Q: What is the target, and where does the binder sit?

A: It is an acyl-CoA thioester hydrolase from Thermoactinomycetaceae, possibly just one domain. The site consists mostly of beta strands, with a short loop.

Q: The target sequence is: MPLVTTLQVRFNECDALGHVNNAVYYTYMETARTELFRMLDPDLDINNWKLIVASTSCEYKAQASFAQWLRITTEIERIGNSSFTVLHRITDRDSGKLIAVGRAVLVHFDYREQRSRPLTPEMRRTLETLLTSAEE

The starting 78-residue minibinder is: MDVELVELPGGKLLLIINYDDGVLMAEFAPSDDEPGYFIEVYDPRTKTPRVFTIDRAVNVADMSADELADLVMELVRQ

Predicted complex (target, then binder):
């Protein structure tokens, strides 16, 4: 079952044409990803943080405008040895129209040793609860 | 050396390379032009990405994770 974040587009997030600036979608997705991080580390302890972002991308399907309500789903697309891929879908809350699709590859990372580490069994169990189907 | 290969949309590949002195994260992106691939290599220690181009588009899709990692290590030594 996906995690869901709902937010409303703010005035200062839009360009002169009234549409959400493309870079802002990454902020929306980062906001949505925080709830996944809370499931993995309930304390959100930035002093003992164990994840690094290795790749992000966003595909823009439609424009979003000031005051529009957006719904962001967060799911896991892939679980690897040391990494996993987070999938976000951003839709218009009211119509369901697809606005954007984003991905982030996150790596279990030991900042002290500067190395990737295998995902823990606890991490895997949490991530598995959010897995997508192959068709989504 | 320990390598994880991740396939990304659009024909992109991401490698996570653990080597003796650290880790590299390398993203291969197909070029629209005939040269083949752009390779962005990120080292968390330096936090400065390096970008390379290679004219091997036909062979990258057939290379193993270890072969791709060796290519990245060769490029960064330059």
């Amino acid at each position: 079952m996906p995690l869901v974040t709902t937010l409303q587009v703010r005035f200062n997030e839009c360009d002169a044409l009234g549409h959400v600036n493309n870079a802002v979608y990454y902020t929306y997705m980062e906001t949505a990803r925080t709830e996944l991080f809370r499931m993995l580390d309930p304390d959100l302890d930035i002093n003992n943080w164990k994840l690094i972002v290795a790749s992000t991308s966003c595909e823009y399907k439609a424009q979003a405008s000031f005051a529009q309500w957006l719904r962001i789903t967060t799911e896991i697309e892939r679980i690897g040895n040391s990494s996993f891929t987070v999938l976000h879908r951003i839709t218009d809350r009211d119509s369901g129209k697809l606005i954007a699709v984003g991905r982030a590859v996150l790596v279990h990372f030991d900042y002290r040793e500067q190395r990737s580490r295998p995902l823990t069994p606890e991490m895997r169990r949490t991530l598995e609860t959010l897995l997508t189907s192959a068709e989504e | 050396m320990d390598v994880e290969l991740v396939e990304l949309p659009g024909g992109k590949l991401l490698l996570i390379i653990n080597y003796d002195d650290g880790v590299l994260m390398a993203e291969f992106a197909p070029s629209d032009d005939e040269p083949g691939y752009f390779i962005e290599v990120y080292d968390p220690r330096t936090k400065t990405p390096r970008v390379f181009t290679i004219d091997r588009a036909v062979n990258v899709a057939d290379m193993s994770a270890d072969e791709l990692a060796d290519l990245v290590m060769e490029l960064v030594r330059q």

How do they meet?

A: All structures and effects here are computed predictions, judged at the binding interface, rather than measurements. The binder's sheet covers the target's I52, A54, V105, V107 and F109, with polar contacts around them. Each mutant is compared with the parent, the best design so far, and all mutations are in the binder.

Q: What does L14Y do?

A: It is predicted to be damaging. In strand 2, leucine packs against the target's V105. Tyrosine instead meets A54 and S55, hydrogen bonding to the A54 backbone, while the binder's M25 loses touch with I52. The new bond apparently cannot repay the lost hydrophobic packing.

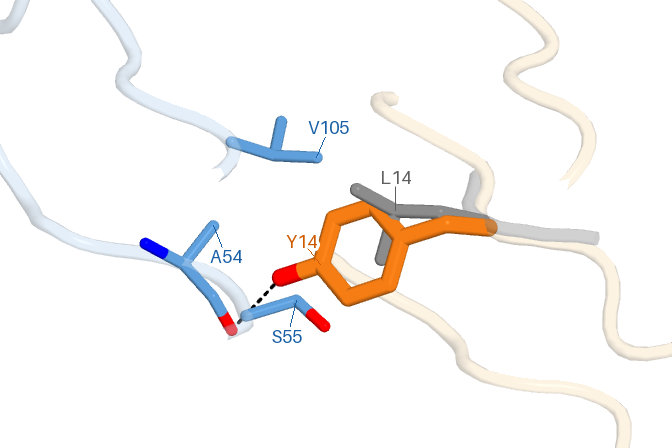
L14Y near target A54, S55 and V105, with the old side chain gray, the new one orange and target residues blue. Here and below, any dashes link polar atoms that lie close in one sampled model; the discussion ignores those that don't recur across predictions.

Q: And E4V with R45A?

A: The pair is expected to hurt badly, leaving no reliable pose. E4, in strand 1, forms a salt bridge with the target's R78 and hydrogen bonds with N81, S82 and S83, none of which a valine side chain can make. Loop residue R45 rests against the target's Q114, so either loss could contribute.

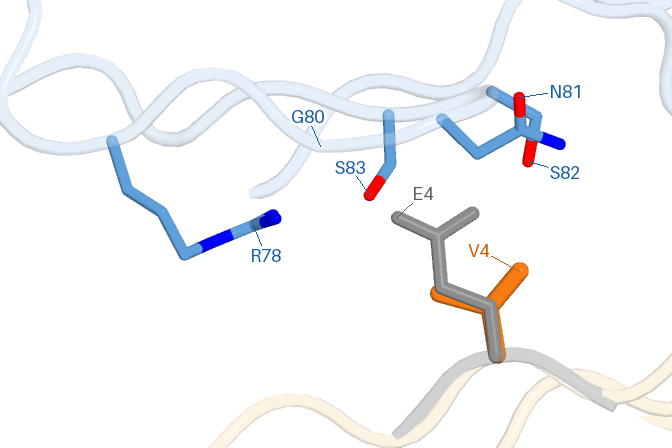
E4V, overlaid on the parent's pose, with target R78 and G80 to S83.

Q: What about E4N with N18L?

A: This is predicted to be severely damaging, and the binder's placement becomes uncertain. Asparagine lacks E4's charge and reach, while leucine cannot make the hydrogen bonds that N18, in strand 2, forms with the target's S116.

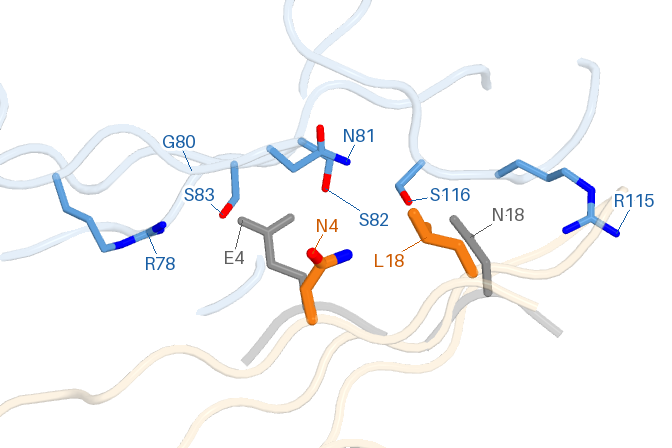
E4N and N18L, overlaid on the parent's pose, with target R78, G80 to S83, R115 and S116.

Q: How does L14R fare?

A: It is expected to hurt greatly, with no dependable pose. A charge replaces the leucine against the target's V105. Together with the tyrosine result, this suggests the spot suits a compact, nonpolar side chain.

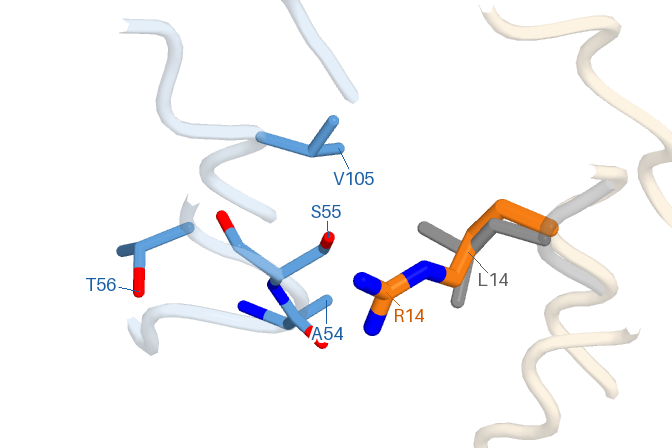
L14R, overlaid on the parent's pose, with target A54, S55, T56 and V105.

Q: What happens with L8Y and E27N?

A: Together they are predicted to be damaging. L8, in strand 1, only grazes the target's S55 and V105; tyrosine packs against both and R103, and hydrogen bonds to S55. In strand 3, N27 keeps E27's bond to S55 and adds one to the A54 backbone. These added contacts leave the decline unexplained.

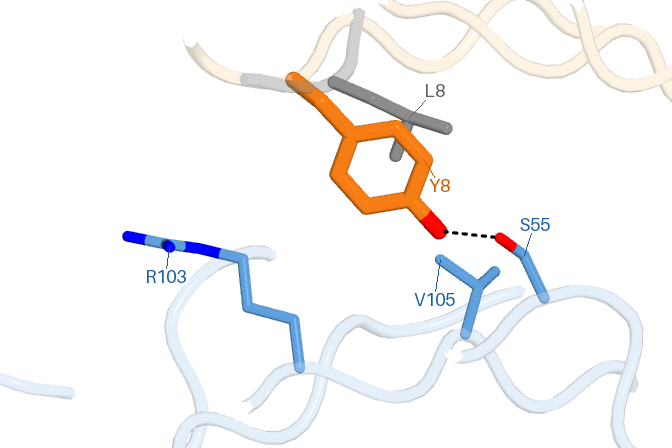
L8Y with target S55, R103 and V105.

Q: And D21S?

A: It is predicted to be tolerated, with no real change, so the parent stays. This loop aspartate only brushes the target's R115, and serine makes no lasting contact, though the binder's N18 now packs against R115. The charge seems dispensable.

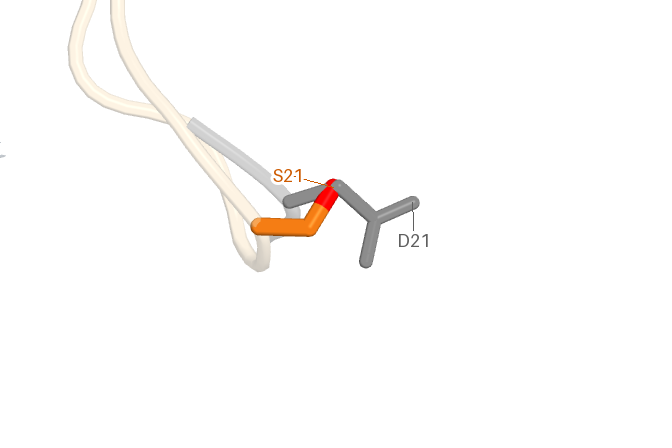
D21S, with no target residue near enough to draw.

Q: What of E4D with N18K?

A: Heavy damage is predicted, and no trustworthy pose emerges. Aspartate keeps the charge but may be too short for E4's network. Lysine replaces the amide that bonds to the target's S116 and puts a positive charge near R115. Their effects cannot be separated.

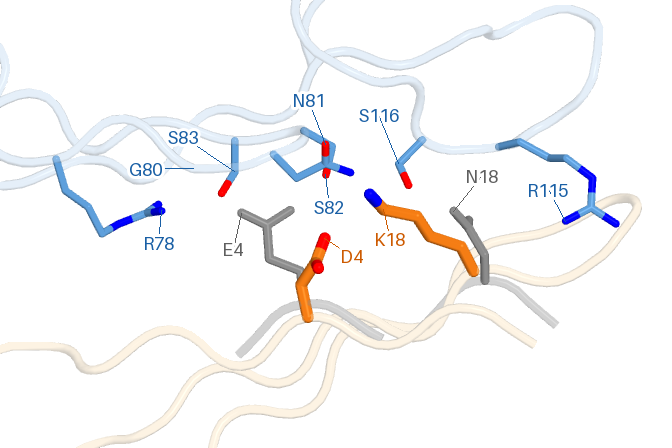
E4D and N18K, overlaid on the parent's pose, with target R78, G80 to S83, R115 and S116.

Q: What does G22A do?

A: It is expected to hurt. Either residue makes only glancing contact with the target's Q114 and R115, but the binder loses Y19's backbone hydrogen bond to R115 and E27's bond to S55. Glycine may allow a loop shape that alanine strains.

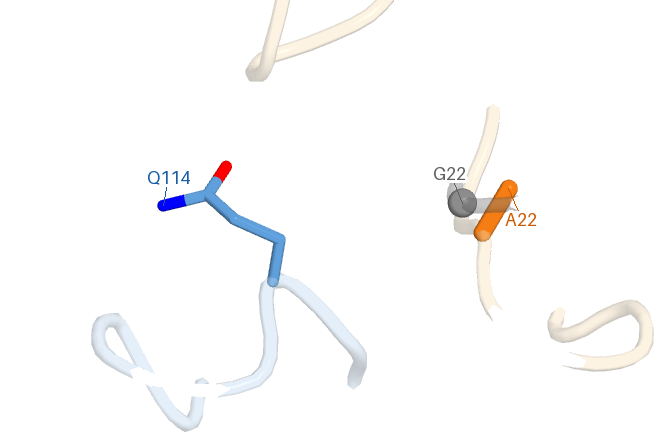
G22A with target Q114.

Q: How about D21E with M25F?

A: This mutant is predicted to be advantageous and becomes the parent. E21 skims the target's R115 as aspartate did. In strand 3, phenylalanine keeps methionine's contacts with the target's I52, A54 and V107, and the binder's E4 gains packing against G80. A rigid ring may fill that hydrophobic patch better, though neither mutation is tested alone.

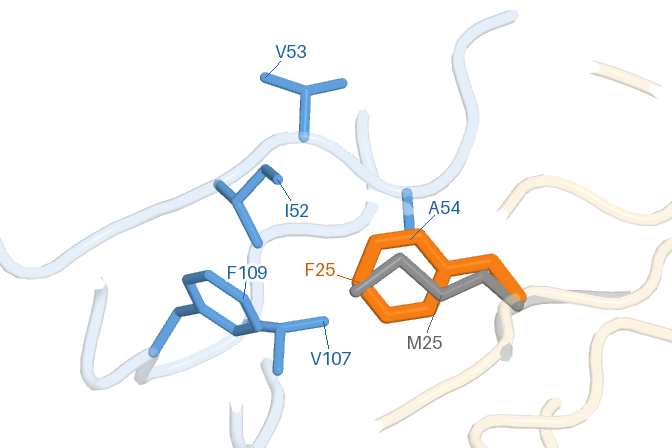
M25F with target I52, V53, A54, V107 and F109.

Q: And I16L?

A: It is predicted to be tolerated, without a gain, and is not kept. Both isomers pack against the target's V107 from strand 2. The binder's N18 and V23 gain contacts with R115, while E4 loses a hydrogen bond to S82.

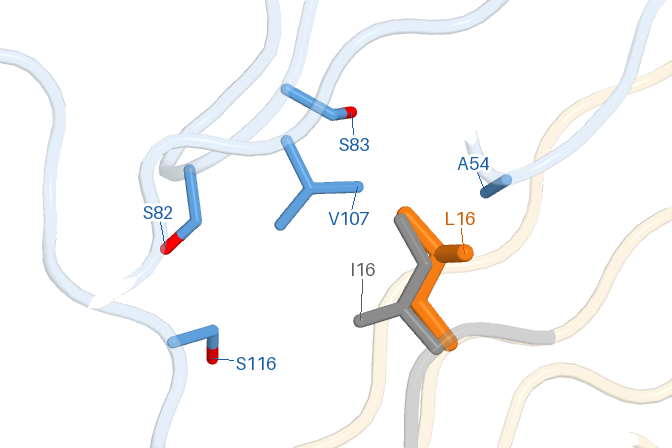
I16L with target A54, S82, S83, V107 and S116.

Q: What about E4Y with Y19R?

A: They are expected to hurt severely, and the pose is no longer reliable. Tyrosine cannot form E4's salt bridge with the target's R78. Loop residue Y19 bonds to the target's R115 through its backbone, which arginine could preserve, but the like charges might repel.

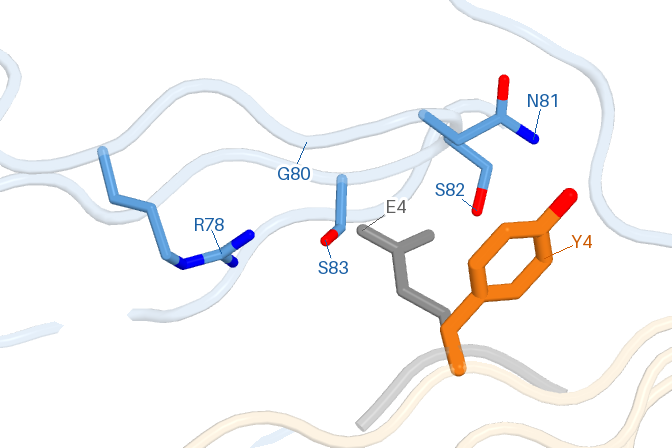
E4Y, overlaid on the parent's pose, with target R78 and G80 to S83.

Q: And E21L with V23R?

A: The prediction is very damaging, with no convincing pose. E21 hardly meets the target, whereas V23, in strand 3, packs against its F109. A long, charged side chain there, near the target's R115, is the likelier problem, though it is not isolated.

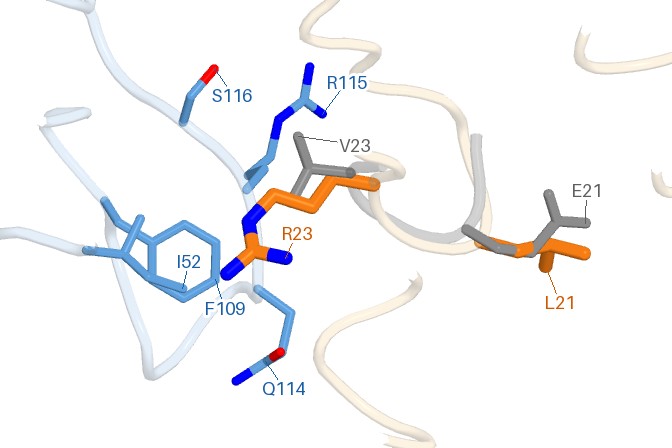
V23R and E21L with target I52, F109, Q114, R115 and S116.

Q: How do L8H and I16N fare?

A: They are predicted to be highly damaging. Histidine, like leucine, makes only light contact. N16 trades packing against the target's V107 for a hydrogen bond to S116, and the binder's E4 loses some contact with N81 and S82. Giving up hydrophobic cover of V107 plausibly costs most.

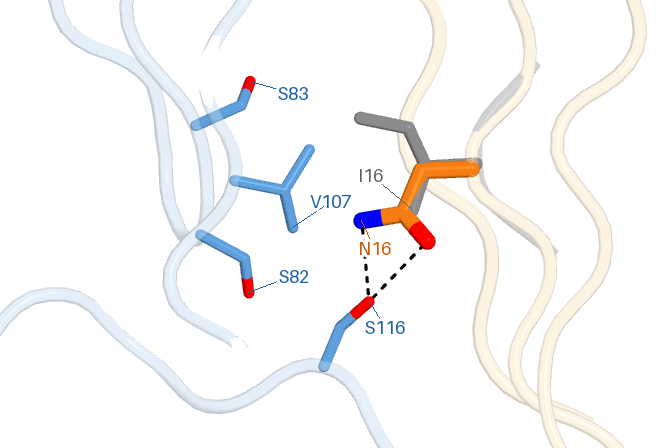
I16N with target S82, S83, V107 and S116.

Q: What happens with E4N and P9E?

A: This pair is expected to hurt. N4 merely brushes the target's N81 and S82, losing the salt bridge and hydrogen bonds. In strand 1, E9 keeps proline's packing against the target's R103 and adds a salt bridge to it, but lies near the like-charged E77. That bridge may only partly offset the losses.

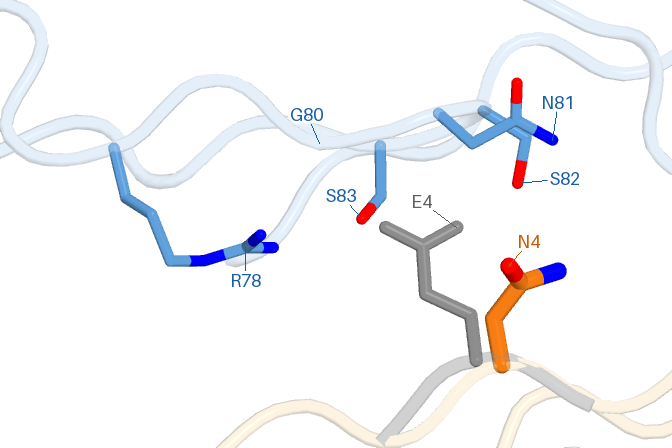
E4N with target R78 and G80 to S83.

Q: What about K12R with Y42R?

A: The combination is expected to help and becomes the parent. Neither original residue contacts the target consistently. R12, in strand 2, hydrogen bonds to the target's S57, while R42, in strand 4, packs against A54 and bonds to its backbone. Arginine's reach and hydrogen bond donors seem suited to this strand, though either mutation could be responsible.

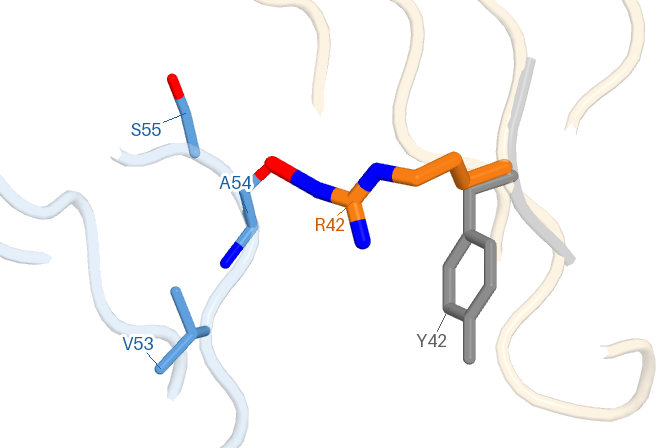
Y42R with target V53, A54 and S55.

Q: And V23A?

A: It is predicted to be advantageous and is kept. Alanine still packs against the target's F109 and adds a backbone-to-backbone hydrogen bond with Q114. The binder's F25 now reaches F109, N18 packs against R115, and R42 bonds to the V53 backbone. The smaller side chain probably lets the surfaces settle closer.

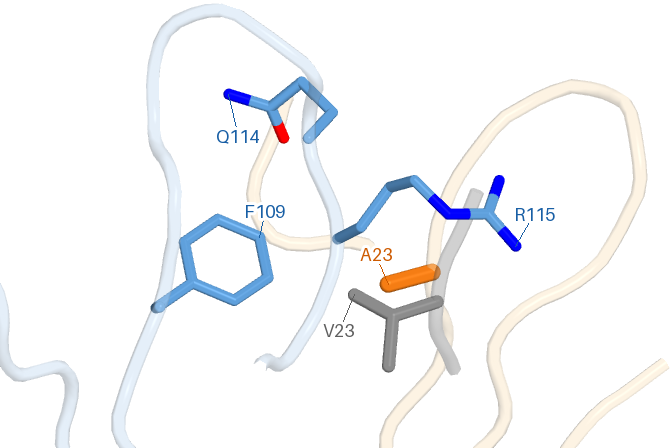
V23A with target F109, Q114 and R115.

Q: Which design is best overall?

A: The one carrying K12R, D21E, V23A, M25F and Y42R. It is predicted to be far better than the start, with a confidently modelled interface: MDVELVELPGGRLLLIINYDEGALFAEFAPSDDEPGYFIEVRDPRTKTPRVFTIDRAVNVADMSADELADLVMELVRQ

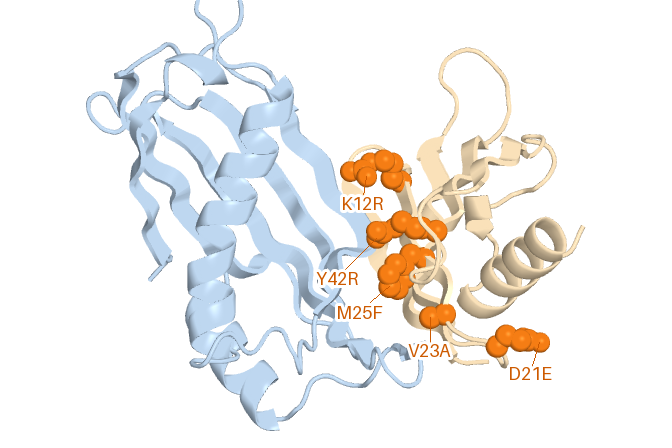
The final complex, target pale blue and binder pale orange, with changed side chains as orange spheres.

Q: What does this target want from a binder?

A: The predictions favor a hydrophobic center: leucine at binder position 14 against the target's V105, isoleucine or leucine at 16 against V107, phenylalanine at 25 over I52, A54, V107 and F109, and a small alanine at 23 beside F109.

Around it, they favor glutamate at 4 for the target's R78 and N81 to S83, and asparagine at 18 for S116, although both are changed only alongside other mutations. Glycine suits 22, and arginine at 42 reaches the target's V53 and A54 backbone. R12 accompanies it, but its bond to S57 is not among the final contacts. Position 21 looks permissive.

The predictions argue against charged or polar side chains in the center, bulk at 22 or 23, and trading hydrophobic packing for an extra hydrogen bond.